User: How does a binder cover a greasy patch with charged residues along its rim? The target is a transposase from Cytophagales, possibly a single domain of it, and the binder is a 94-residue minibinder.

Target sequence: MLSMLEYIKTILQKVSFDKNLFDKELAKAIKMLIPKEVKQLKRWCYVQFGKMYRAVLNRRFARVRFT

Starting binder: SKEIQADIEMHRKFLKWIKDLLDDLFKAYPRKKRKYKQKRGLIPEDDDNDEDYDPDLDLLEAEQVADQIYIVQKSYKDLSQIYKDIQAYIKMLQ

Computed backbone of the complex, before any changes:
């Protein structure tokens, strides 16, 4: 059984072909997850998409607090 | 139990998310294919007003659009399978 975080990772991979779609779905993901999961998602996103979508990641995670 | 009901509700929210995404993907392809056929400007509803047609540029963009159509179709198929898997999981819990 997959966790919510694992489902979200899959969604982001499947929409990674389009910057605007990836950005939109990432914003949804951040709103759906609890802070612990958002921290885990941030780490994973920078590993997977840090070269491709660095500006998107920087913008979407800039105002997120993890404490 | 309350834990099972909470899990069901979380997965139902995820189903709605995937359904909305599938709808977005489905809408995007007619527009990209229509844009390819028209290739004349960004006119969302009107597609017959083209004054500056460049066949070489249009040919290059057509190849890129075809590649995007394939990628999105595969993503649509994969996401549809996830939707079905989550539906089955919810049904198992009920």

Model: It has to fit nonpolar side chains together without stranding charges away from water. The binder's first helix sets Met10, Phe14, Trp17 and Leu21 against a surface that includes target Met4, Tyr7, Ile11, Val15 and Glu25. Its second helix runs past target Phe17, Lys14, Tyr7 and Met1. None of these binders has been made or assayed; all structures and outcomes are computed.

User: What does Ile71Gln do in the second helix?

Model: It is expected to help, and this becomes the working design. Both side chains rest against target Phe17, so the contacts don't explain the gain. Glutamine may suit the helix better than isoleucine, which branches close to the backbone.

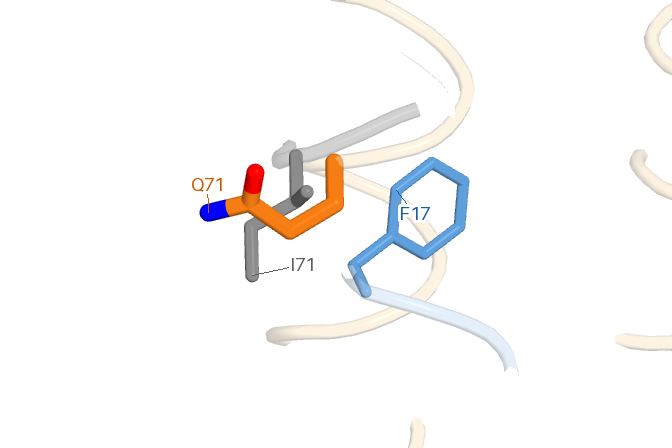
Ile71Gln is shown beside target Phe17, with the old side chain gray, the new one orange and target residues blue. Dashes in these pictures mark polar contacts in a single prediction; the text follows the consensus of the predictions, so the two can differ.

User: What about Leu21His with Ser75Phe?

Model: The predicted effect is strongly negative. Binder Leu21 normally touches target Val15 and Glu25, while Ser75 hydrogen-bonds to the backbone of target Lys14. The variant has no reliable placement on the target. Histidine is more polar than leucine, and phenylalanine is bulky and lacks serine's hydroxyl, so either could be responsible.

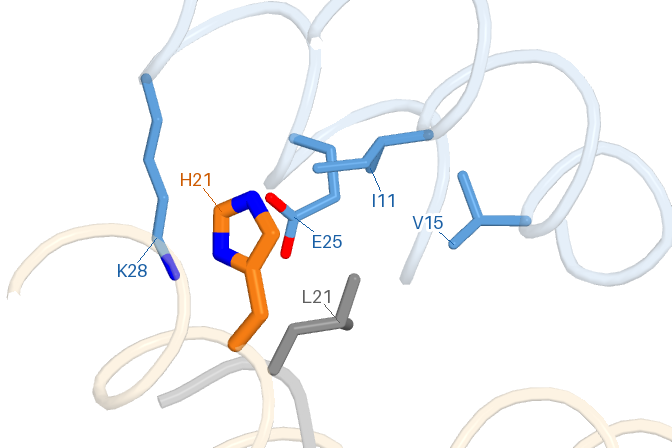
Leu21His is shown with target Ile11, Val15, Glu25 and Lys28.

User: And Gln71Val?

Model: It is expected to hurt, so glutamine stays. Valine still meets target Phe17, but it branches near the backbone as isoleucine does, which supports the idea that such a shape sits poorly here.

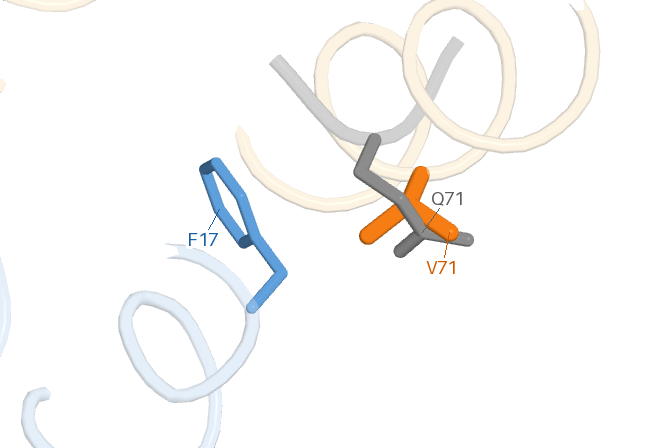
Gln71Val appears next to target Phe17.

User: How do Gln71Ile and Ser75Trp fare together?

Model: They are expected to hurt badly, and no trustworthy bound structure emerges. One edit undoes the earlier gain beside target Phe17. The other removes the hydroxyl that bonds to target Lys14 and adds a large ring. Both designs with an aromatic residue at binder position 75 fare poorly, suggesting limited room, though neither isolates that edit.

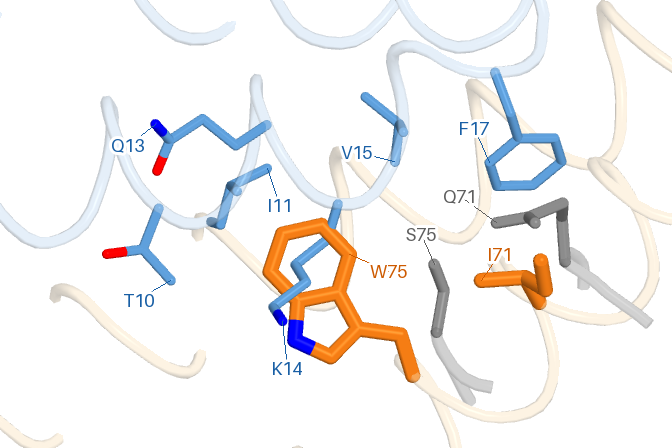
Ser75Trp and Gln71Ile are overlaid on the earlier design's pose, near target Ile11, Lys14, Val15 and Phe17.

User: What happens with Trp17Tyr and Leu25Asn in the first helix?

Model: The predicted effect is large and negative. Tyrosine keeps tryptophan's hydrogen bond to target Glu25 and its contacts with target Ile8, Ile11, Lys28 and Met32, but loses Ala29. Binder Leu25 only grazes target Phe17 and Leu21, whereas asparagine settles against that leucine. Binder Asp24 also loses its salt bridge to target Lys24, along with its unfavorable closeness to Glu25. A polar amide against a nonpolar surface may be costly, but the edits can't be separated.

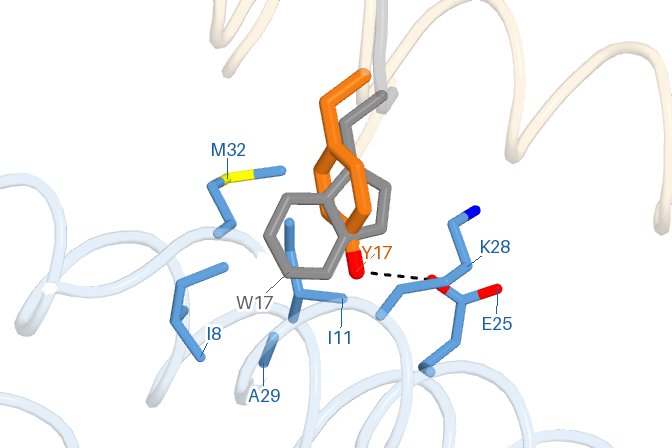
Trp17Tyr is shown among target Ile8, Ile11, Glu25, Lys28, Ala29 and Met32.

User: And Leu79Lys with Ile86Phe in the second helix?

Model: This pair is expected to hurt a great deal. Binder Leu79 lies against target Lys14, and Ile86 against target Tyr7. Afterward, the new lysine just brushes Tyr7 and the phenylalanine has no stable partner. The binder shifts, and its Val65 replaces Gln71 and Val72 at target Phe17. Repulsion between the lysines or the ring's bulk could drive that move.

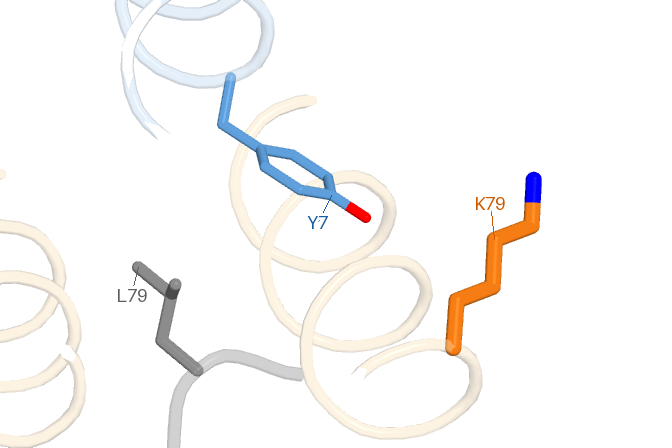
Leu79Lys is shown near target Tyr7, with the old binder overlaid on the new pose.

User: What does Leu21Glu do?

Model: Its predicted effect is negative. Glutamate keeps leucine's contacts with target Val15 and Glu25, but brings a negative charge close to that of Glu25. An uncharged side chain probably covers this spot at less cost.

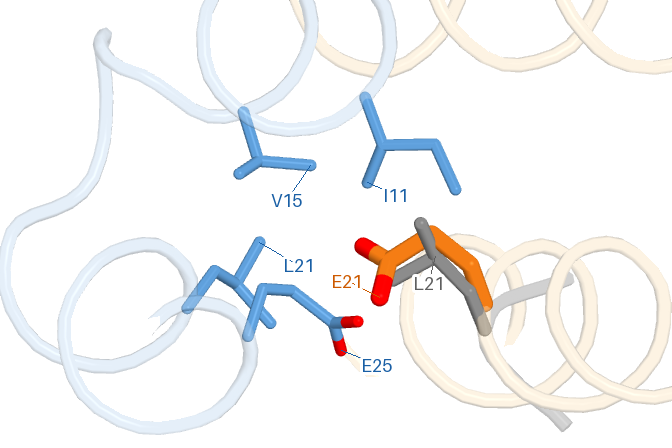
Binder edit Leu21Glu appears with target Ile11, Val15, Leu21 and Glu25.

User: How about Ile86Arg?

Model: It is expected to hurt severely. Isoleucine's contact with target Tyr7 disappears, and arginine only skims target Met1. Binder Tyr89 loses its hold on Met1 as well. A long, charged side chain seems a poor substitute for compact hydrocarbon against the target's ring.

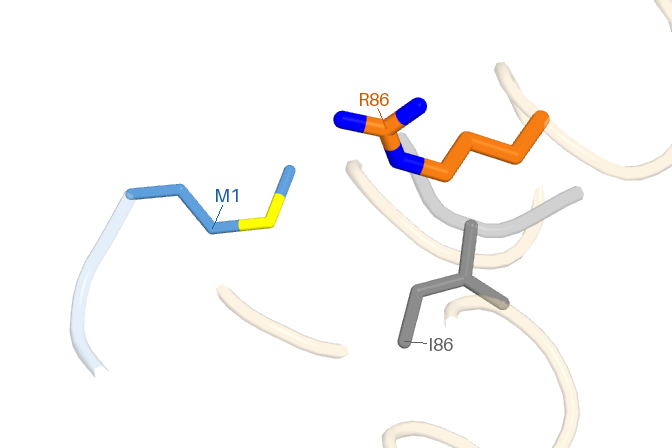
Ile86Arg is shown near target Met1, with the old binder superimposed on the new pose.

User: And Tyr89Phe, toward the end of that helix?

Model: The predicted effect is strongly negative. Tyrosine leans on target Met1, while phenylalanine makes no lasting contact. The binder repositions, gaining a salt bridge from its Asp24 to target Lys28, but pulling its Phe14 off target Ile11 and its Gln71 and Val72 off target Phe17. No hydrogen bond to the target is evident for the missing hydroxyl, so the size of the effect is unexplained.

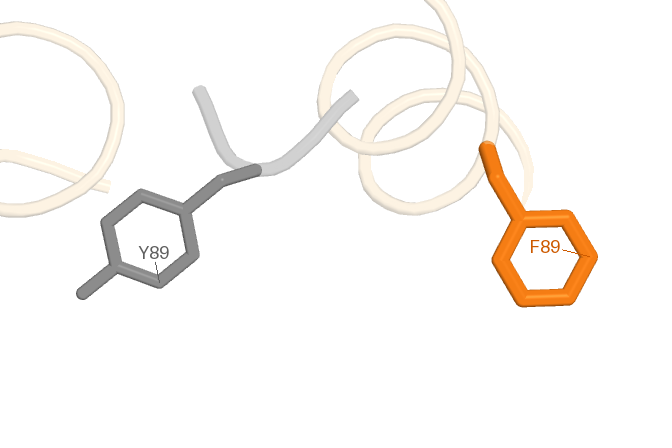
Tyr89Phe is shown with the old binder overlaid on the new pose and no target residue near enough to draw.

User: What about Asp7Leu with Phe14Asp in the first helix?

Model: Together they are expected to hurt greatly, leaving no dependable bound arrangement. Binder Asp7 has no regular partner on the target, whereas Phe14 covers target Met4, Tyr7 and Ile11. Pushing a charge into that nonpolar patch is the likelier cause, although the pairing leaves this unproven.

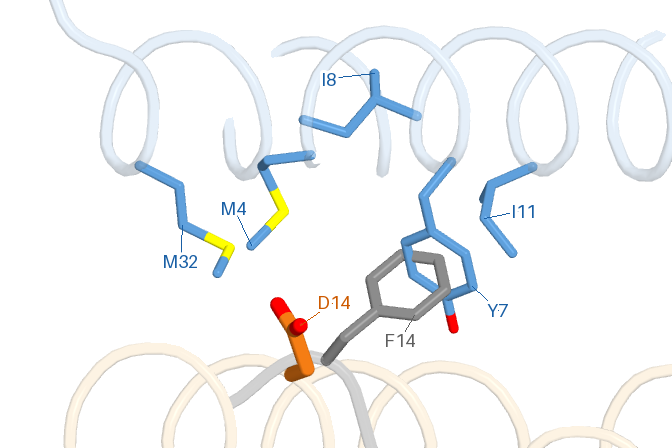
Phe14Asp appears among target Met4, Tyr7, Ile8, Ile11 and Met32.

User: How does the design with Leu21Tyr and Gln68Arg do?

Model: A large negative effect is predicted. In the working design, Leu21 meets target Val15 and Glu25, and Gln68, on the second helix, lightly touches target Phe17. The variant can't be placed with confidence. Tyrosine may be too bulky, but this design alone can't clear the arginine.

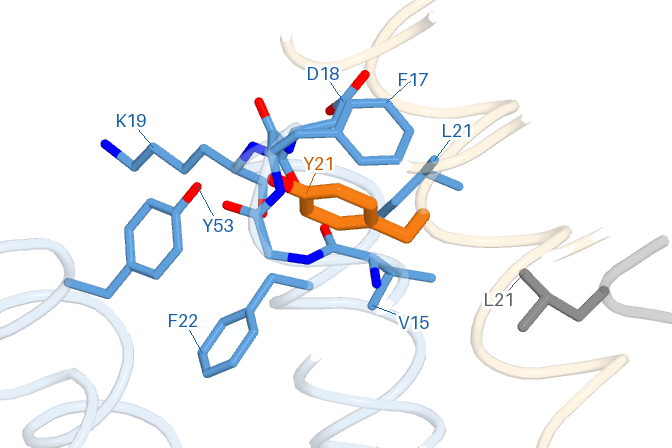
Leu21Tyr is shown with the variant overlaid on the earlier pose, and target residues including Val15, Phe17 and Leu21.

User: What does Phe14Val do?

Model: It is expected to help, and it joins Gln71 in the working design. Valine keeps target Met4 and Tyr7 but gives up Ile11, which binder Ile18 now covers. Binder Met10 gains target Ser3 and Tyr7, while Trp17 loses target Lys28. The smaller side chain may let its neighbors settle closer while remaining nonpolar, unlike aspartate.

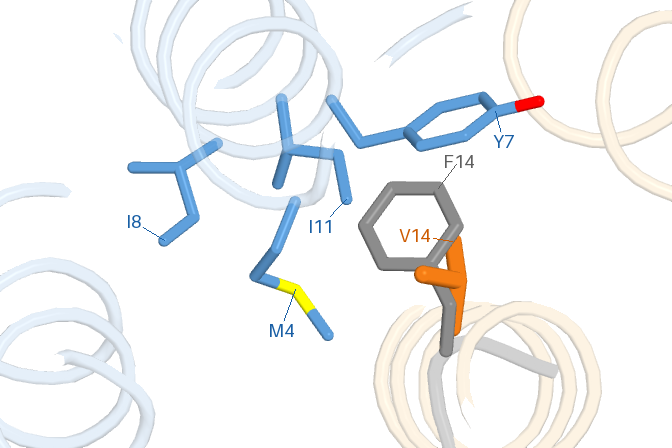
Phe14Val is shown with target Met4, Tyr7, Ile8 and Ile11.

User: And Ile86Val?

Model: The predicted effect is neutral, so Ile86 stays. Valine preserves the contact with target Tyr7, and binder Ser75 picks up target Phe17. Compared with arginine, either compact nonpolar residue appears to serve well.

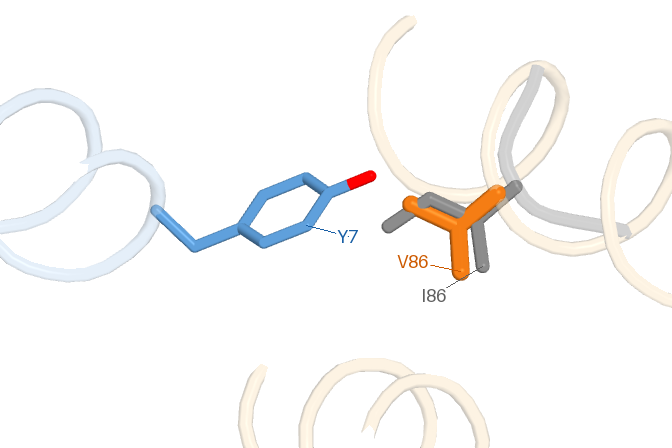
Ile86Val appears beside target Tyr7.

User: What happens with Trp17Leu and Phe26Lys?

Model: The predicted effect is positive, and both enter the working design. Leucine keeps target Ile11 and Met32 and adds Lys28, but loses Ile8, Ala29 and the hydrogen bond to Glu25. Binder Gln68 gains target Phe17, while Met10 leaves target Tyr7 and Ile18 eases off target Ile11. Binder position 26, also in the first helix, has no steady contact either way. The hydrogen bond looks dispensable, but neither edit can take the credit alone.

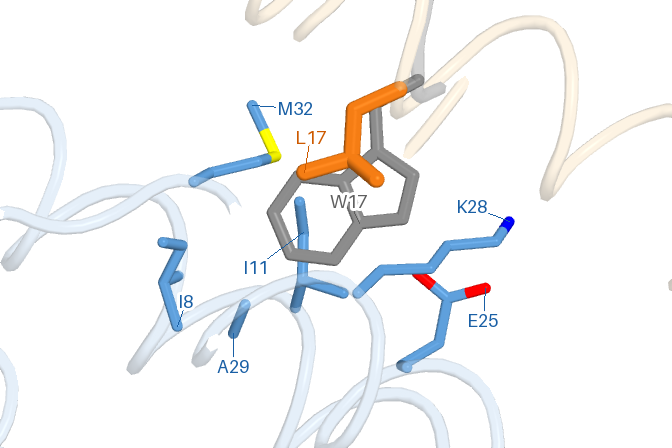
Trp17Leu is shown among target Ile8, Ile11, Glu25, Lys28, Ala29 and Met32.

User: How about His11Glu in the first helix?

Model: It is expected to make little difference and isn't kept. Like histidine, glutamate touches target Tyr7 and hydrogen-bonds to it. The contact with target Met1 goes, while binder Met10 regains Tyr7, so the changes may offset each other.

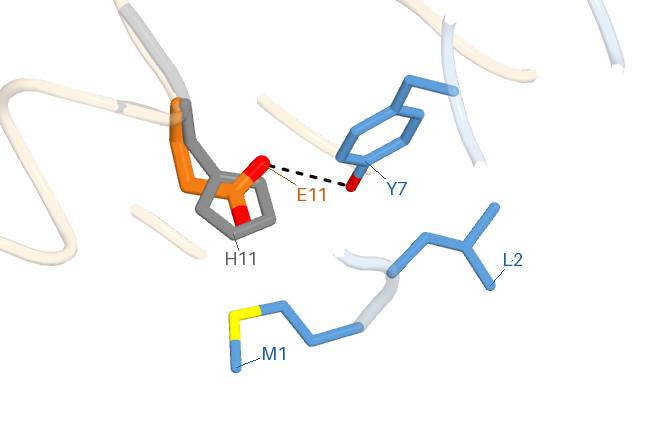
His11Glu appears with target Met1, Leu2 and Tyr7.

User: And Gln71Met?

Model: Essentially no change is predicted, and Gln71 remains. Both residues lie against target Phe17. Since nonpolar methionine matches polar glutamine, while isoleucine and valine trail it, avoiding a branch near the backbone seems to matter more than polarity.

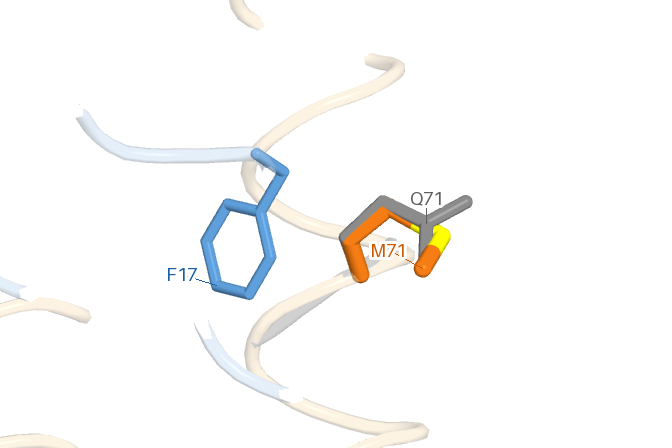
Gln71Met is shown beside target Phe17.

User: What does Ile18Met do in the first helix?

Model: It is expected to hurt substantially. Isoleucine only brushes target Ile11, whereas methionine reaches target Tyr7 and the binder shifts. Binder His11 loses its contact and hydrogen bond with Tyr7. Binder Asp20 replaces Leu17 at target Lys28, and binder Leu21 gains target Ile11. The longer side chain may be displacing a better arrangement around Tyr7.

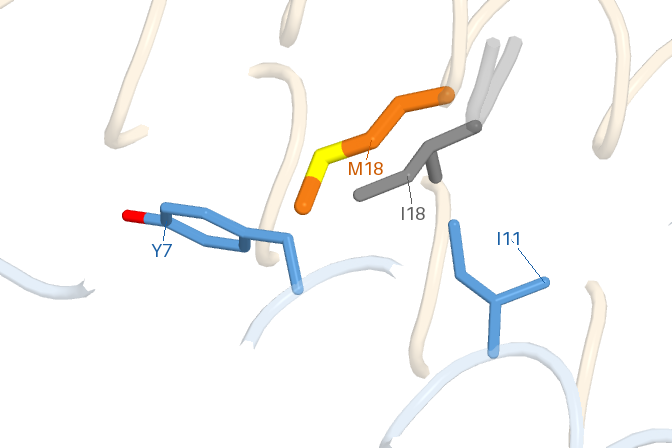
Ile18Met appears with target Tyr7 and Ile11.

User: What about Gln68Arg by itself?

Model: Its predicted effect is about neutral, so Gln68 stays. Arginine keeps the contact with target Phe17, hydrogen-bonds to its backbone and forms a salt bridge with target Asp18. However, binder Lys32 loses its own bridge to Asp18, which may cancel the gain. This points toward Leu21Tyr as the trouble in the earlier pair, though the working design has changed since.

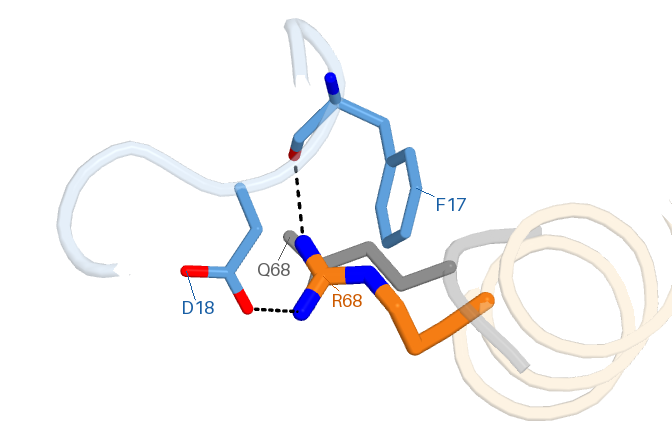
Gln68Arg is shown with target Phe17 and Asp18.

User: And Asn49Asp with Asp67Glu?

Model: They are expected neither to help nor to hurt, and aren't carried forward. Binder position 49 is in a loop and 67 is in the second helix. Neither engages the target consistently before or after, which fits the outcome.

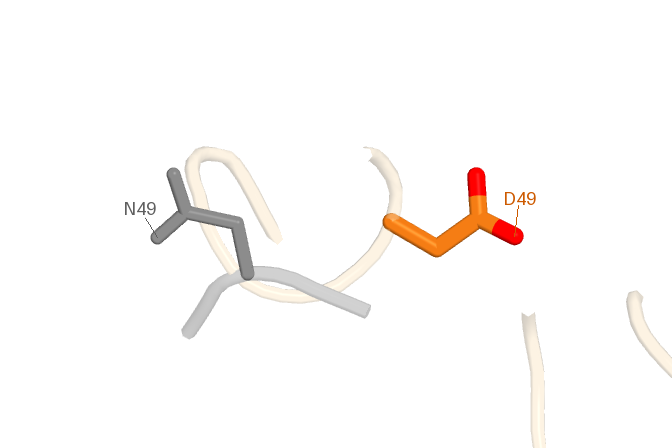
Asn49Asp is shown with the old binder overlaid on the new pose and no target residue within drawing range.

User: Which design comes out best overall?

Model: The one carrying Phe14Val, Trp17Leu, Phe26Lys and Ile71Gln. It is predicted to be far better than the starting binder, and its interface is modelled with confidence.

Its sequence: SKEIQADIEMHRKVLKLIKDLLDDLKKAYPRKKRKYKQKRGLIPEDDDNDEDYDPDLDLLEAEQVADQIYQVQKSYKDLSQIYKDIQAYIKMLQ

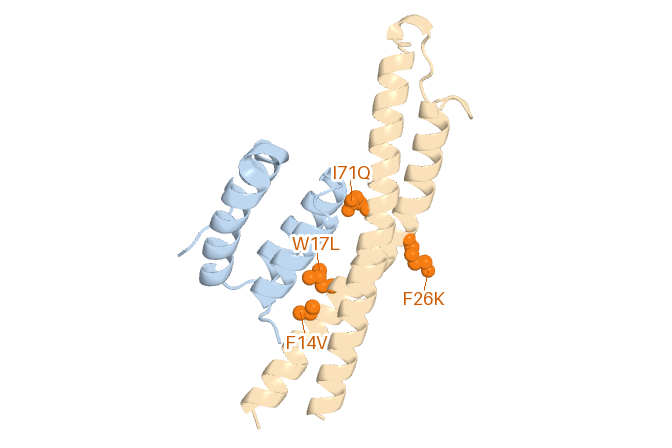
The whole final complex shows the target in pale blue and the binder in pale orange, with side chains that differ from the start as orange spheres.

User: So what does this target want from a binder?

Model: On the binder's first helix, the predictions favor modestly sized nonpolar side chains: Val14 against target Met4 and Tyr7, Leu17 against target Ile11 and Met32, and Leu21 against target Val15. The support for Leu17 comes only alongside Lys26. Position 18 does better with isoleucine than methionine, and position 11 accepts histidine or glutamate, both of which hydrogen-bond to target Tyr7.

On the second helix, they favor glutamine or methionine at 71 beside target Phe17, isoleucine or valine at 86 against target Tyr7, and tyrosine at 89 against target Met1. Binder Ser75, Asp78 and Leu79 surround target Lys14 with a backbone hydrogen bond, a salt bridge and nonpolar contact.

They disfavor a negative charge at binder position 21, arginine at 86, phenylalanine at 89 and branching near the backbone at 71. With less certainty, because the edits come in pairs, they also argue against charges at 14 and 79 and rings at 21 and 75. A new salt bridge at the rim brings no predicted gain where it merely replaces an existing one.